The target is a ferritin-like domain-containing protein from a Marinimicrobia bacterium.

Target: MSNTNAPTVYTAADATGDYRDMLLRLMTRQLYAETATAEVFGRSIGVAPTWREKHLAAEFALEEAQHSQILCNLLTDLGEDPENLIANRPPAASFWSVDLDN

Starting nanobody, with both chains numbered sequentially from their first residue shown: QVQLVESGGGLVQAGGSLRLSCGASGTYVFLILMGWYRQASGKQRELVASINPLGDTNYADSVKGRFTISRDNAKNTVYLQMNSLKPEDTAVYYCKALSRRSGLIVAYWGQGTQVTVSS

Computed backbone of the complex, before any changes:
Amino acid sequence: MSNTNAPTVYTAADATGDYRDMLLRLMTRQLYAETATAEVFGRSIGVAPTWREKHLAAEFALEEAQHSQILCNLLTDLGEDPENLIANRPPAASFWSVDLDN
Amino acid sequence: QVQLVESGGGLVQAGGSLRLSCGASGTYVFLILMGWYRQASGKQRELVASINPLGDTNYADSVKGRFTISRDNAKNTVYLQMNSLKPEDTAVYYCKALSRRSGLIVAYWGQGTQVTVSS
């Protein structure tokens, strides 16, 4: 009978909801990581000892901030509020803590 | 791409000192998470010390007060100063860099350098 050649896991039910929830979680984690990295690079400007190092840190910070904005725009299109998500993000230092294993 | 080269290992008497160096290319040591790991024969690799772009450091409990991680940004090099060495510090020491740029997590490892502490 059903070799399960039915239109399967895509019956309207929970599949689309689960997929959307997973996508939003992944994008939110990415937003957290990129905004935290932009903050760390920005703070590195202050502790870098030479102008060349400060300039490089600023370039890296800008690049991360631009990537973060792309994610903010995508999350907004999906009905999320990126400012609220970032407000609930763990502190940036915890993403760049000294835990090298992730 | 990122390459890490360790040096400074060797044979040393207990109570002695060594300084390990990790020269980096393809990245800037002051904008990446840098660290030292070690692996003794028959054991799991363990974190020894790390330093982040803000200069925050962390140490394994077994080495606190004896080991110091530092960096020289002009030479693009990270150091591990090891004082008051004990036979249980005998291991292969590895330099690690962890990039979190653009949301990508990429780990880079050096080849390792042997440290042997004789009693």

Every structure and every binding outcome described here was computed, not measured at the bench.

## Step 1: positions 28, 54 and 58

The first edits were p.Tyr28Trp in CDR1, with p.Leu54Thr and p.Asn58Val in CDR2. In the starting nanobody, Tyr28 packed against the target's Leu56 and Phe60, Leu54 against its Val40 and Arg43, and Asn58 against its Val98. The triple variant was predicted to bind much worse, so the starting sequence remained the working design. The model gave no pose reliable enough to show new contacts. One likely factor is that Thr54, smaller and more polar than Leu, offers less greasy surface to the target's Val40.

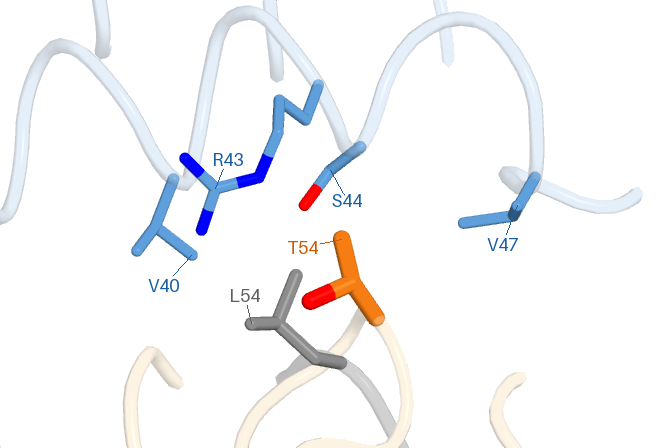
Close-up of p.Leu54Thr near the target's Val40, Arg43, Ser44 and Val47, with the old side chain in gray, the new one in orange and the target's residues in blue. Each close-up shows one of several predicted models, with close polar atoms joined by dashes; the text counts only contacts that most of the models share.

## Step 2: positions 28, 31 and 100

Next came p.Tyr28His and p.Leu31Tyr in CDR1 and p.Arg100Ser in CDR3. Tyr28 had the contacts just described. Leu31 sat among the target's Phe41, Leu56, Ala57 and Phe60, while Arg100 hydrogen-bonded to the backbone of Phe95 and to Asn102 and packed on Trp96. The variant came out behind in the prediction, and the working design was kept. Its contacts could not be read with confidence. Small, polar Ser100 probably has little to offer the target's Trp96.

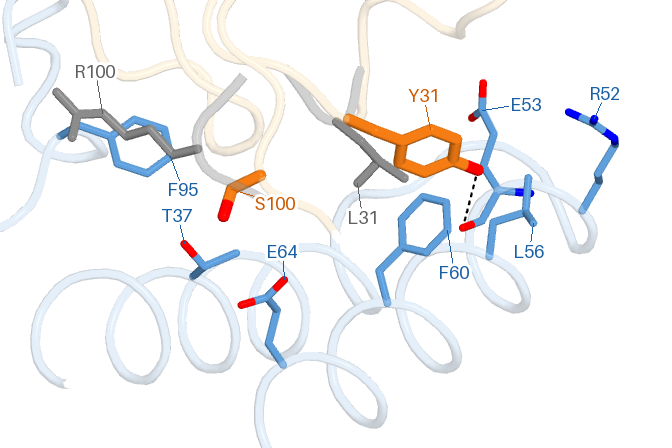
Close-up of p.Leu31Tyr and p.Arg100Ser, with the target's Thr37, Arg52, Glu53, Leu56, Phe60, Glu64 and Phe95.

## Step 3: positions 53 and 98

This step paired p.Pro53Tyr in CDR2 with p.Leu98Ile in CDR3. Pro53 packed against the target's Val40 and Trp96, and Leu98 against its Leu100. Predicted binding was reduced, and neither edit was carried forward. With no dependable pose, the new contacts are unknown. Tyr is much larger than Pro, so crowding beside Val40 and Trp96 is a reasonable guess.

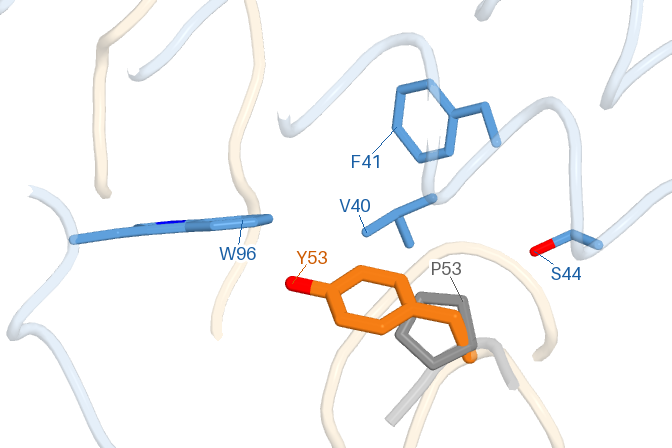
Close-up of p.Pro53Tyr near the target's Val40, Phe41, Ser44 and Trp96.

## Step 4: positions 33 and 52

The edits were p.Leu33Trp in CDR1 and p.Asn52Thr in CDR2. Leu33 packed on the target's Leu100, and the side chain of Asn52 hydrogen-bonded to the backbone of the target's Trp96. Predicted affinity was far lower, and the working design did not change. No trustworthy arrangement emerged for either new residue. The much bulkier Trp33 may not have fitted in the space Leu had filled.

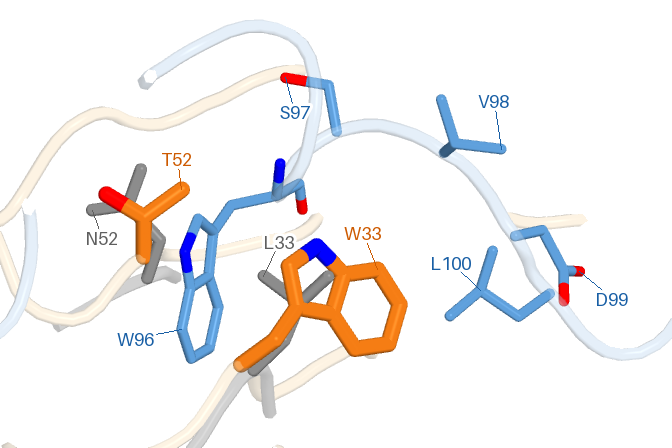
Close-up of p.Leu33Trp and p.Asn52Thr, with the target's Trp96, Ser97, Val98, Asp99 and Leu100.

## Step 5: positions 54 and 101

Here p.Leu54Ile in CDR2 was joined by p.Arg101Glu in CDR3. Leu54 packed on the target's Val40 and Arg43. Arg101 packed on its Phe41 and Phe60 and formed a salt bridge with its Glu63. The pair was predicted to bind far worse and was dropped. The model was too unsure of the pose to list contacts, but the charge reversal is a plausible culprit: Glu101 would face the target's Glu63, like charge against like.

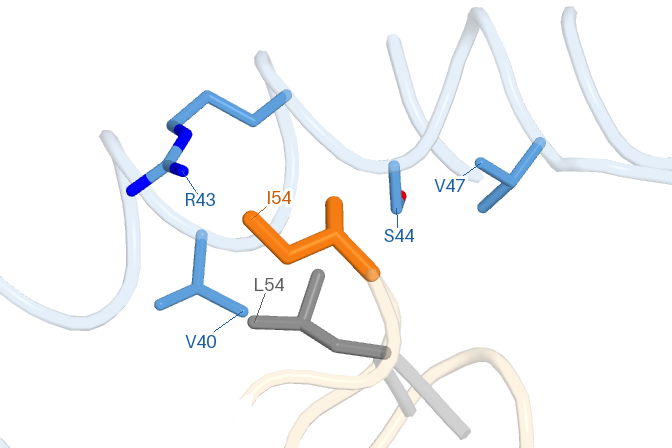
Close-up of p.Leu54Ile near the target's Val40, Arg43, Ser44 and Val47.

## Step 6: positions 99 and 100

Two neighbors in CDR3 changed: p.Ser99Asp and p.Arg100Tyr. Ser99 had no lasting contact with the target, while Arg100 hydrogen-bonded to the Phe95 backbone and to Asn102 and packed on Trp96. The variant came out behind, leaving the working design in place. This time the pose was readable. Tyr100 packed on the target's Thr37, Phe95 and Trp96, and the binder's Ile105 gained packing on Phe95. Arg100's hydrogen bonds were gone, as was Asn52's to the Trp96 backbone. Asp99 still touched nothing steadily. Why this trade should cost binding is not clear from the contacts.

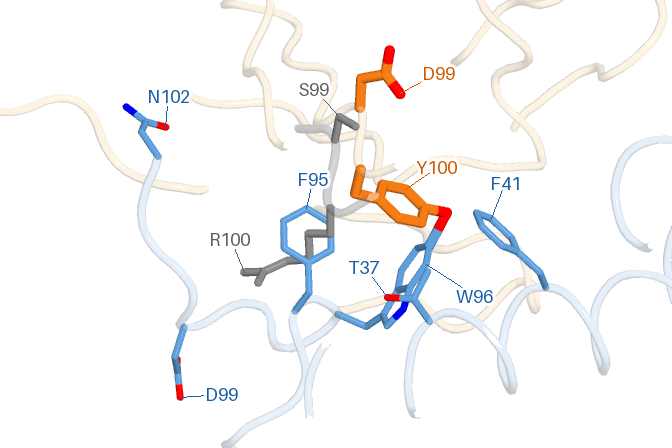
Close-up of p.Ser99Asp and p.Arg100Tyr, with the target's Thr37, Phe41, Phe95, Trp96, Asp99 and Asn102.

## Step 7: positions 32, 33 and 100

Three edits were made together: p.Ile32Gln and p.Leu33Ile in CDR1, and p.Arg100Leu in CDR3. Ile32 only grazed the target's Trp96, Leu33 packed on its Leu100, and Arg100 had the Phe95, Trp96 and Asn102 contacts seen before. Predicted binding was worse, and the edits were set aside. No pose was firm enough to interpret. Ile33 and Leu100 are both hydrophobic and could in principle still pack, so the cause remains open.

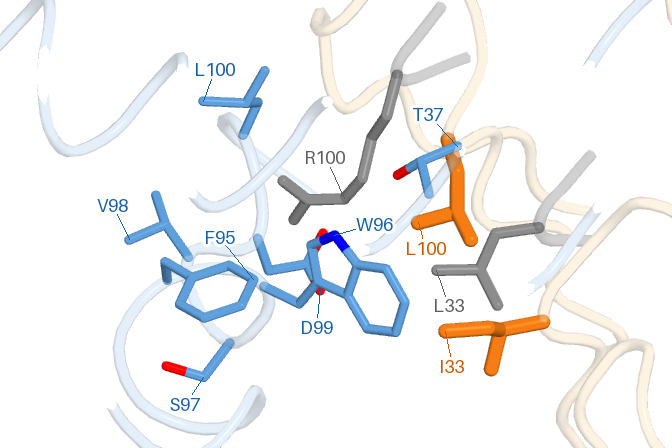
Close-up of p.Leu33Ile and p.Arg100Leu, with the target's Thr37, Phe95, Trp96, Ser97, Val98, Asp99 and Leu100.

## Step 8: positions 32 and 102

The edits were p.Ile32Asn in CDR1 and p.Ser102Tyr in CDR3. Ile32 had only a fleeting contact with the target's Trp96. Ser102 hydrogen-bonded through its backbone to the target's Gln30 and Glu64, and also to its His67. The pair was predicted to bind better, and both edits entered the working design. Tyr102 kept the backbone bonds to Gln30 and Glu64 and now packed on Glu63, Glu64 and His67, while Asn32 still just grazed Trp96. The binder's Arg101 added a salt bridge with Glu64, though Leu33 and Ser50 lost their contacts with Leu100. The larger, aromatic Tyr probably covers more of the target than Ser could.

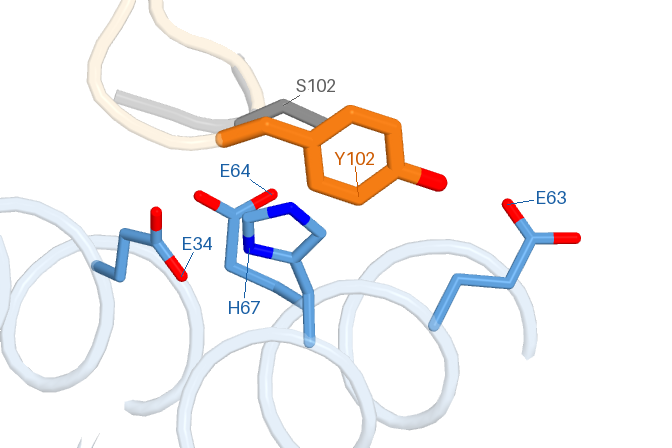
Close-up of p.Ser102Tyr near the target's Glu34, Glu63, Glu64 and His67.

## Step 9: positions 28, 33 and 100

This step combined p.Tyr28Glu and p.Leu33Glu in CDR1 with p.Arg100Val in CDR3. In the new working design, Tyr28 packed on the target's Leu56 and Leu33 on its Trp96, Ser97 and Val98. Arg100 packed on Phe95 and Trp96 and hydrogen-bonded to the Phe95 backbone. The triple variant came out ahead in the prediction, and all three edits were carried forward. Glu28 formed a salt bridge with the target's Arg52 and still packed on Leu56. Glu33 hydrogen-bonded to Ser97, both side chain and backbone, and Val100 kept the packing on Phe95 and Trp96. The attraction between Glu28 and Arg52 likely helped, though the three edits were not separated.

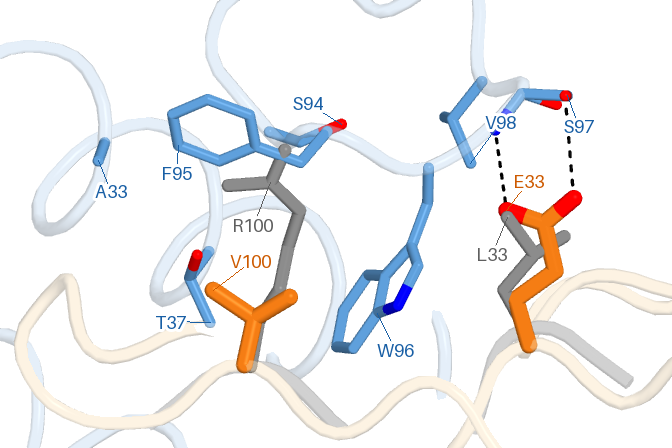
Close-up of p.Leu33Glu and p.Arg100Val, with the target's Ala33, Thr37, Ser94, Phe95, Trp96, Ser97 and Val98.

## Step 10: positions 30, 54 and 105

The edits were p.Phe30Trp in CDR1, p.Leu54Phe in CDR2 and p.Ile105Met in CDR3. Phe30 packed on the target's Glu53 and Leu56, Leu54 on its Val40, Arg43, Ser44 and Val98, and Ile105 on its Phe95. Predicted affinity was much lower, so the Step 9 sequence remained the working design. The new contacts could not be resolved. Trp30 and Phe54 are both larger than what they replaced, and may have been too big for their sites.

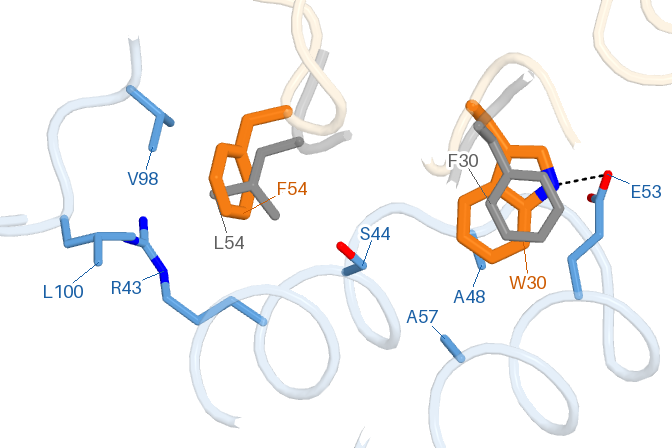
Close-up of p.Phe30Trp and p.Leu54Phe, with the target's Arg43, Ser44, Ala48, Glu53, Ala57, Val98 and Leu100.

## Step 11: positions 31, 98 and 103

Now p.Leu31Met in CDR1 was tried with p.Leu98Phe and p.Gly103Thr in CDR3. Leu31 packed on the target's Phe41 and Phe60. Leu98 packed on Trp96 and hydrogen-bonded to it through its backbone, and Gly103 lay lightly against Gln30, Ala33, Glu34 and Glu64. The variant was predicted to bind far worse and was not kept. Met31 held its packing and added Ala57, but Phe98 moved to Phe95 and lost both contacts with Trp96. Thr103 packed on Gln30, while the neighboring Tyr102 lost its backbone bond to that residue. The extra bulk at position 103 may have pushed the loop out of place.

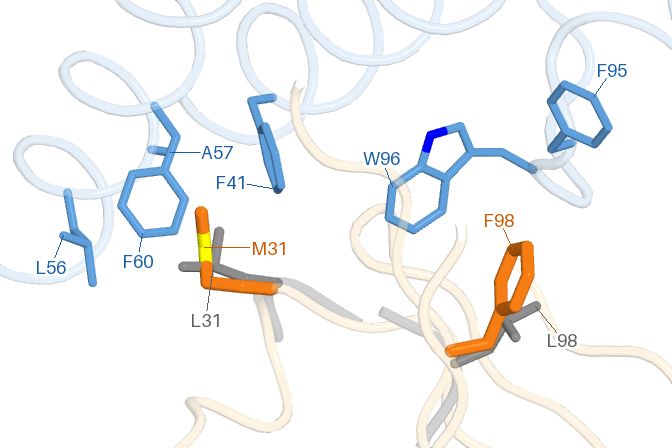
Close-up of p.Leu31Met and p.Leu98Phe, with the target's Phe41, Leu56, Ala57, Phe60, Phe95 and Trp96.

## Step 12: positions 30 and 103

The edits were p.Phe30Val in CDR1 and p.Gly103Arg in CDR3. Phe30 packed on the target's Glu53 and Leu56, and Gly103 rested lightly against Gln30, Ala33, Glu34 and Glu64. Predicted binding dropped sharply, and the working design stood. No reliable pose was available. Arg is far larger than Gly, so a clash at this close approach is likely, even with acidic residues nearby.

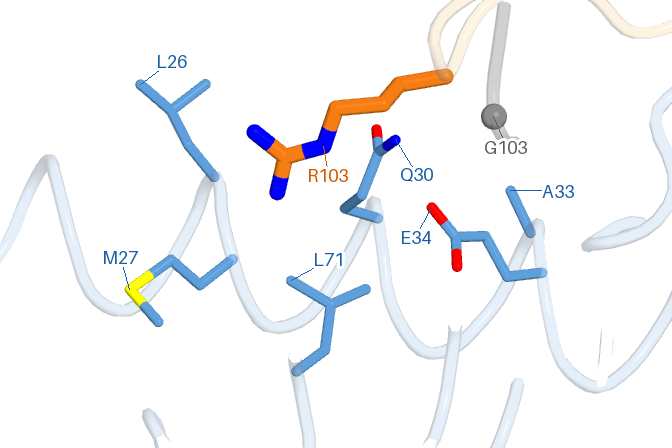
Close-up of p.Gly103Arg laid onto the earlier design's pose, near the target's Leu26, Met27, Gln30, Ala33, Glu34 and Leu71.

## Step 13: positions 54, 103 and 105

This step brought p.Leu54Ser in CDR2 together with p.Gly103Thr and p.Ile105Leu in CDR3. Leu54 packed on the target's Val40, Arg43, Ser44 and Val98, Gly103 made its light contacts, and Ile105 packed on Phe95. The trio came out far behind, and none of it was retained. Its contacts were too uncertain to describe. Small, polar Ser54 would be expected to give up most of Leu's hydrophobic packing.

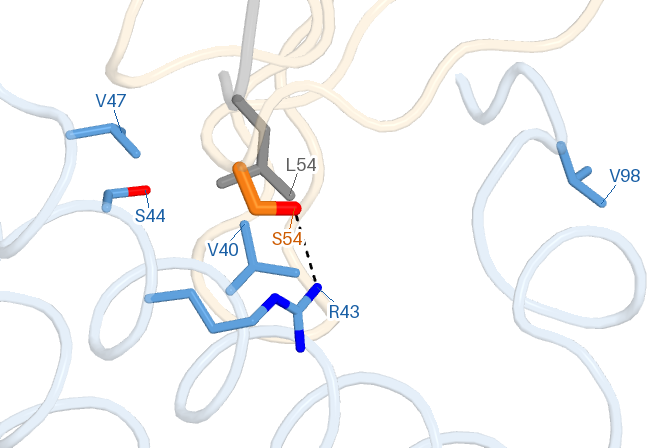
Close-up of p.Leu54Ser near the target's Val40, Arg43, Ser44, Val47 and Val98.

## Step 14: positions 104, 105 and 107

Three CDR3 edits came together: p.Leu104Arg, p.Ile105Gly and p.Ala107Asp. Leu104 and Ala107 had no steady contact with the target, and Ile105 packed on its Phe95. The variant was predicted to bind better and became the working design. Yet Arg104 and Gly105 only skimmed Phe95, and Asp107 touched nothing. Leu31 regained Ala57, while Leu54 lost Val40 and Leu98 lost Trp96. The contacts do not explain this gain.

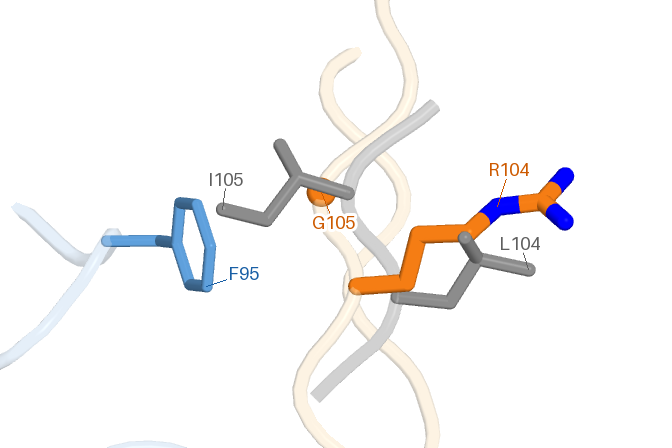
Close-up of p.Leu104Arg and p.Ile105Gly near the target's Phe95.

## Step 15: positions 32, 33 and 103

The edits were p.Asn32Ser and p.Glu33Ile in CDR1 and p.Gly103Lys in CDR3. Asn32 grazed the target's Trp96, and Glu33 packed on Trp96 and Ser97 and hydrogen-bonded to Ser97. Gly103 lay close to several residues, now including Phe95. The variant was predicted to bind far worse and was discarded. The pose was not dependable, but Ile33 has no polar group in its side chain to replace Glu33's bonds to Ser97.

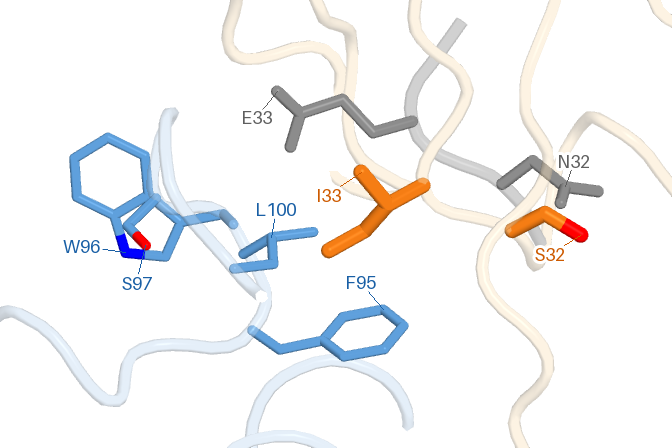
Close-up of p.Asn32Ser and p.Glu33Ile, with the target's Phe95, Trp96, Ser97 and Leu100.

## Step 16: positions 28 and 101

Here p.Glu28Gly in CDR1 was paired with p.Arg101Lys in CDR3. Glu28 held a salt bridge with the target's Arg52 and packed on Leu56. Arg101 packed on Phe41 and Phe60 and bridged to both Glu63 and Glu64. Predicted affinity was lower, and the working design was unchanged. The whole pose shifted: Lys101 kept only the bridge to Glu63, and the binder's Asn73 lost its contacts with Glu53. Gly28, having no side chain, could not hold Arg52, which probably contributed.

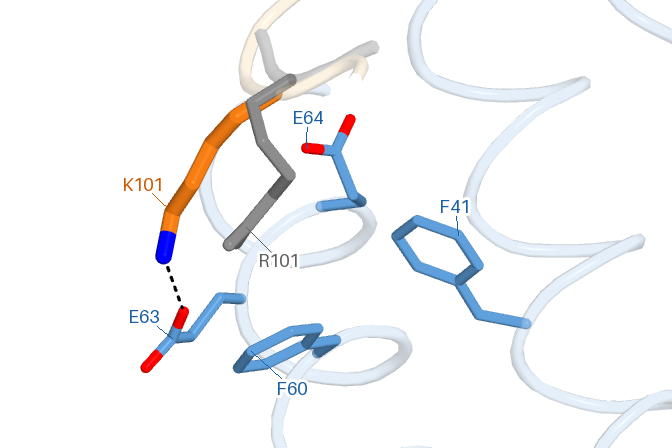
Close-up of p.Arg101Lys near the target's Phe41, Phe60, Glu63 and Glu64.

## Step 17: positions 33, 52 and 102

The edits were p.Glu33Asp in CDR1, p.Asn52Ile in CDR2 and p.Tyr102Phe in CDR3. Glu33 had its Trp96 and Ser97 contacts, Asn52 packed on the target's Val98, and Tyr102 packed on Glu63, Glu64 and His67 besides its backbone bonds. Predicted binding was reduced, and the edits were dropped. Asp33 kept the hydrogen bonds to Ser97 but no longer packed on it, perhaps because Asp is shorter than Glu. Ile52 added Trp96, and Phe102 kept every listed contact of Tyr. Phe30 swapped Leu56 for Ala48.

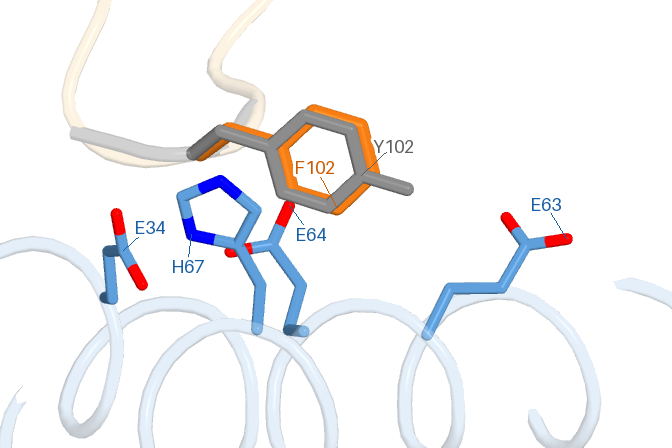
Close-up of p.Tyr102Phe near the target's Glu34, Glu63, Glu64 and His67.

## Step 18: positions 32 and 104

This step set p.Asn32Arg in CDR1 beside p.Arg104Leu in CDR3, the latter restoring the starting residue. Asn32 only grazed the target's Trp96, and Arg104 its Phe95. The pair was predicted to bind much worse, and the working design stayed put. Arg32 still just grazed Trp96, and Leu104 touched nothing steadily. Nearby, Val100 lost Thr37 and Phe95, and Arg101 lost Phe41 but gained a hydrogen bond to His67. Long, charged Arg32 may have disturbed the packing around it, though the contacts do not prove it.

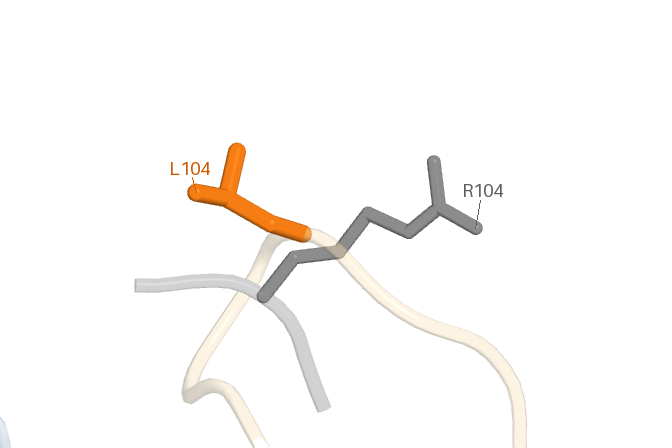
Close-up of p.Arg104Leu with the old binder laid onto the new pose, where no target residue is close enough to be drawn.

## Step 19: positions 54 and 103

The edits were p.Leu54Val in CDR2 and p.Gly103Arg in CDR3. Leu54 packed on the target's Arg43, Ser44 and Val98, and Gly103 sat lightly against the helices and Phe95. The variant came out far behind in the prediction, and neither edit was kept. No confident contacts could be drawn. Val is shorter than Leu and would probably reach less of this surface.

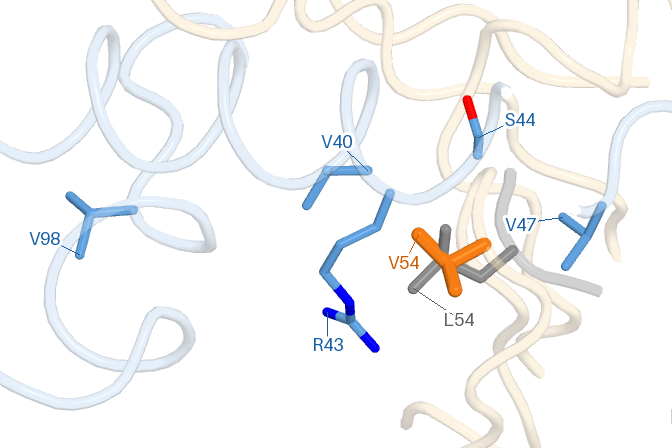
Close-up of p.Leu54Val near the target's Val40, Arg43, Ser44, Val47 and Val98.

## The final design

The design from Step 14 was the overall best, with a predicted affinity far higher than the starting nanobody's.

Final nanobody: QVQLVESGGGLVQAGGSLRLSCGASGTEVFLNEMGWYRQASGKQRELVASINPLGDTNYADSVKGRFTISRDNAKNTVYLQMNSLKPEDTAVYYCKALSVRYGRGVDYWGQGTQVTVSS

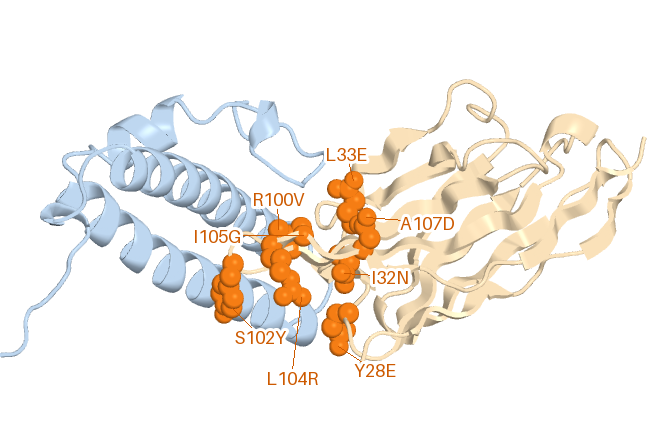
The whole final complex, with the target in pale blue, the binder in pale orange and the side chains that differ from the start as orange spheres.

## What this target wants from a binder

The predictions favor matching charge on the target's helices. Arg101 suits the acidic pair Glu63 and Glu64, and both replacements tried there came out behind, each alongside another edit. Glu28 suits Arg52. Tyr102 adds aromatic cover over Glu63, Glu64 and His67, but its hydroxyl's value is unproven.

Hydrophobic side chains carry much of the rest. Leu31 fills the patch of Phe41, Ala57 and Phe60, Phe30 sits on Leu56, and Leu54 lies by Arg43, Ser44 and Val98. Five replacements for Leu54, smaller, larger or differently branched, were all predicted to be far worse, though never tested alone. At the target's Phe95–Val98 loop, Glu33 supplies polar contacts to Ser97, while Val100 packs on Phe95 and Trp96.

The predictions also favor leaving Gly103 bare: every variant with a side chain there fell far behind, always in company with other edits. Asn32 is the best choice seen at its position, and Arg104, Gly105 and Asp107 came as a useful set, for reasons the contacts do not reveal. What to avoid is acidic charge facing Glu63, bulk at position 103, and small or polar replacements for Leu54.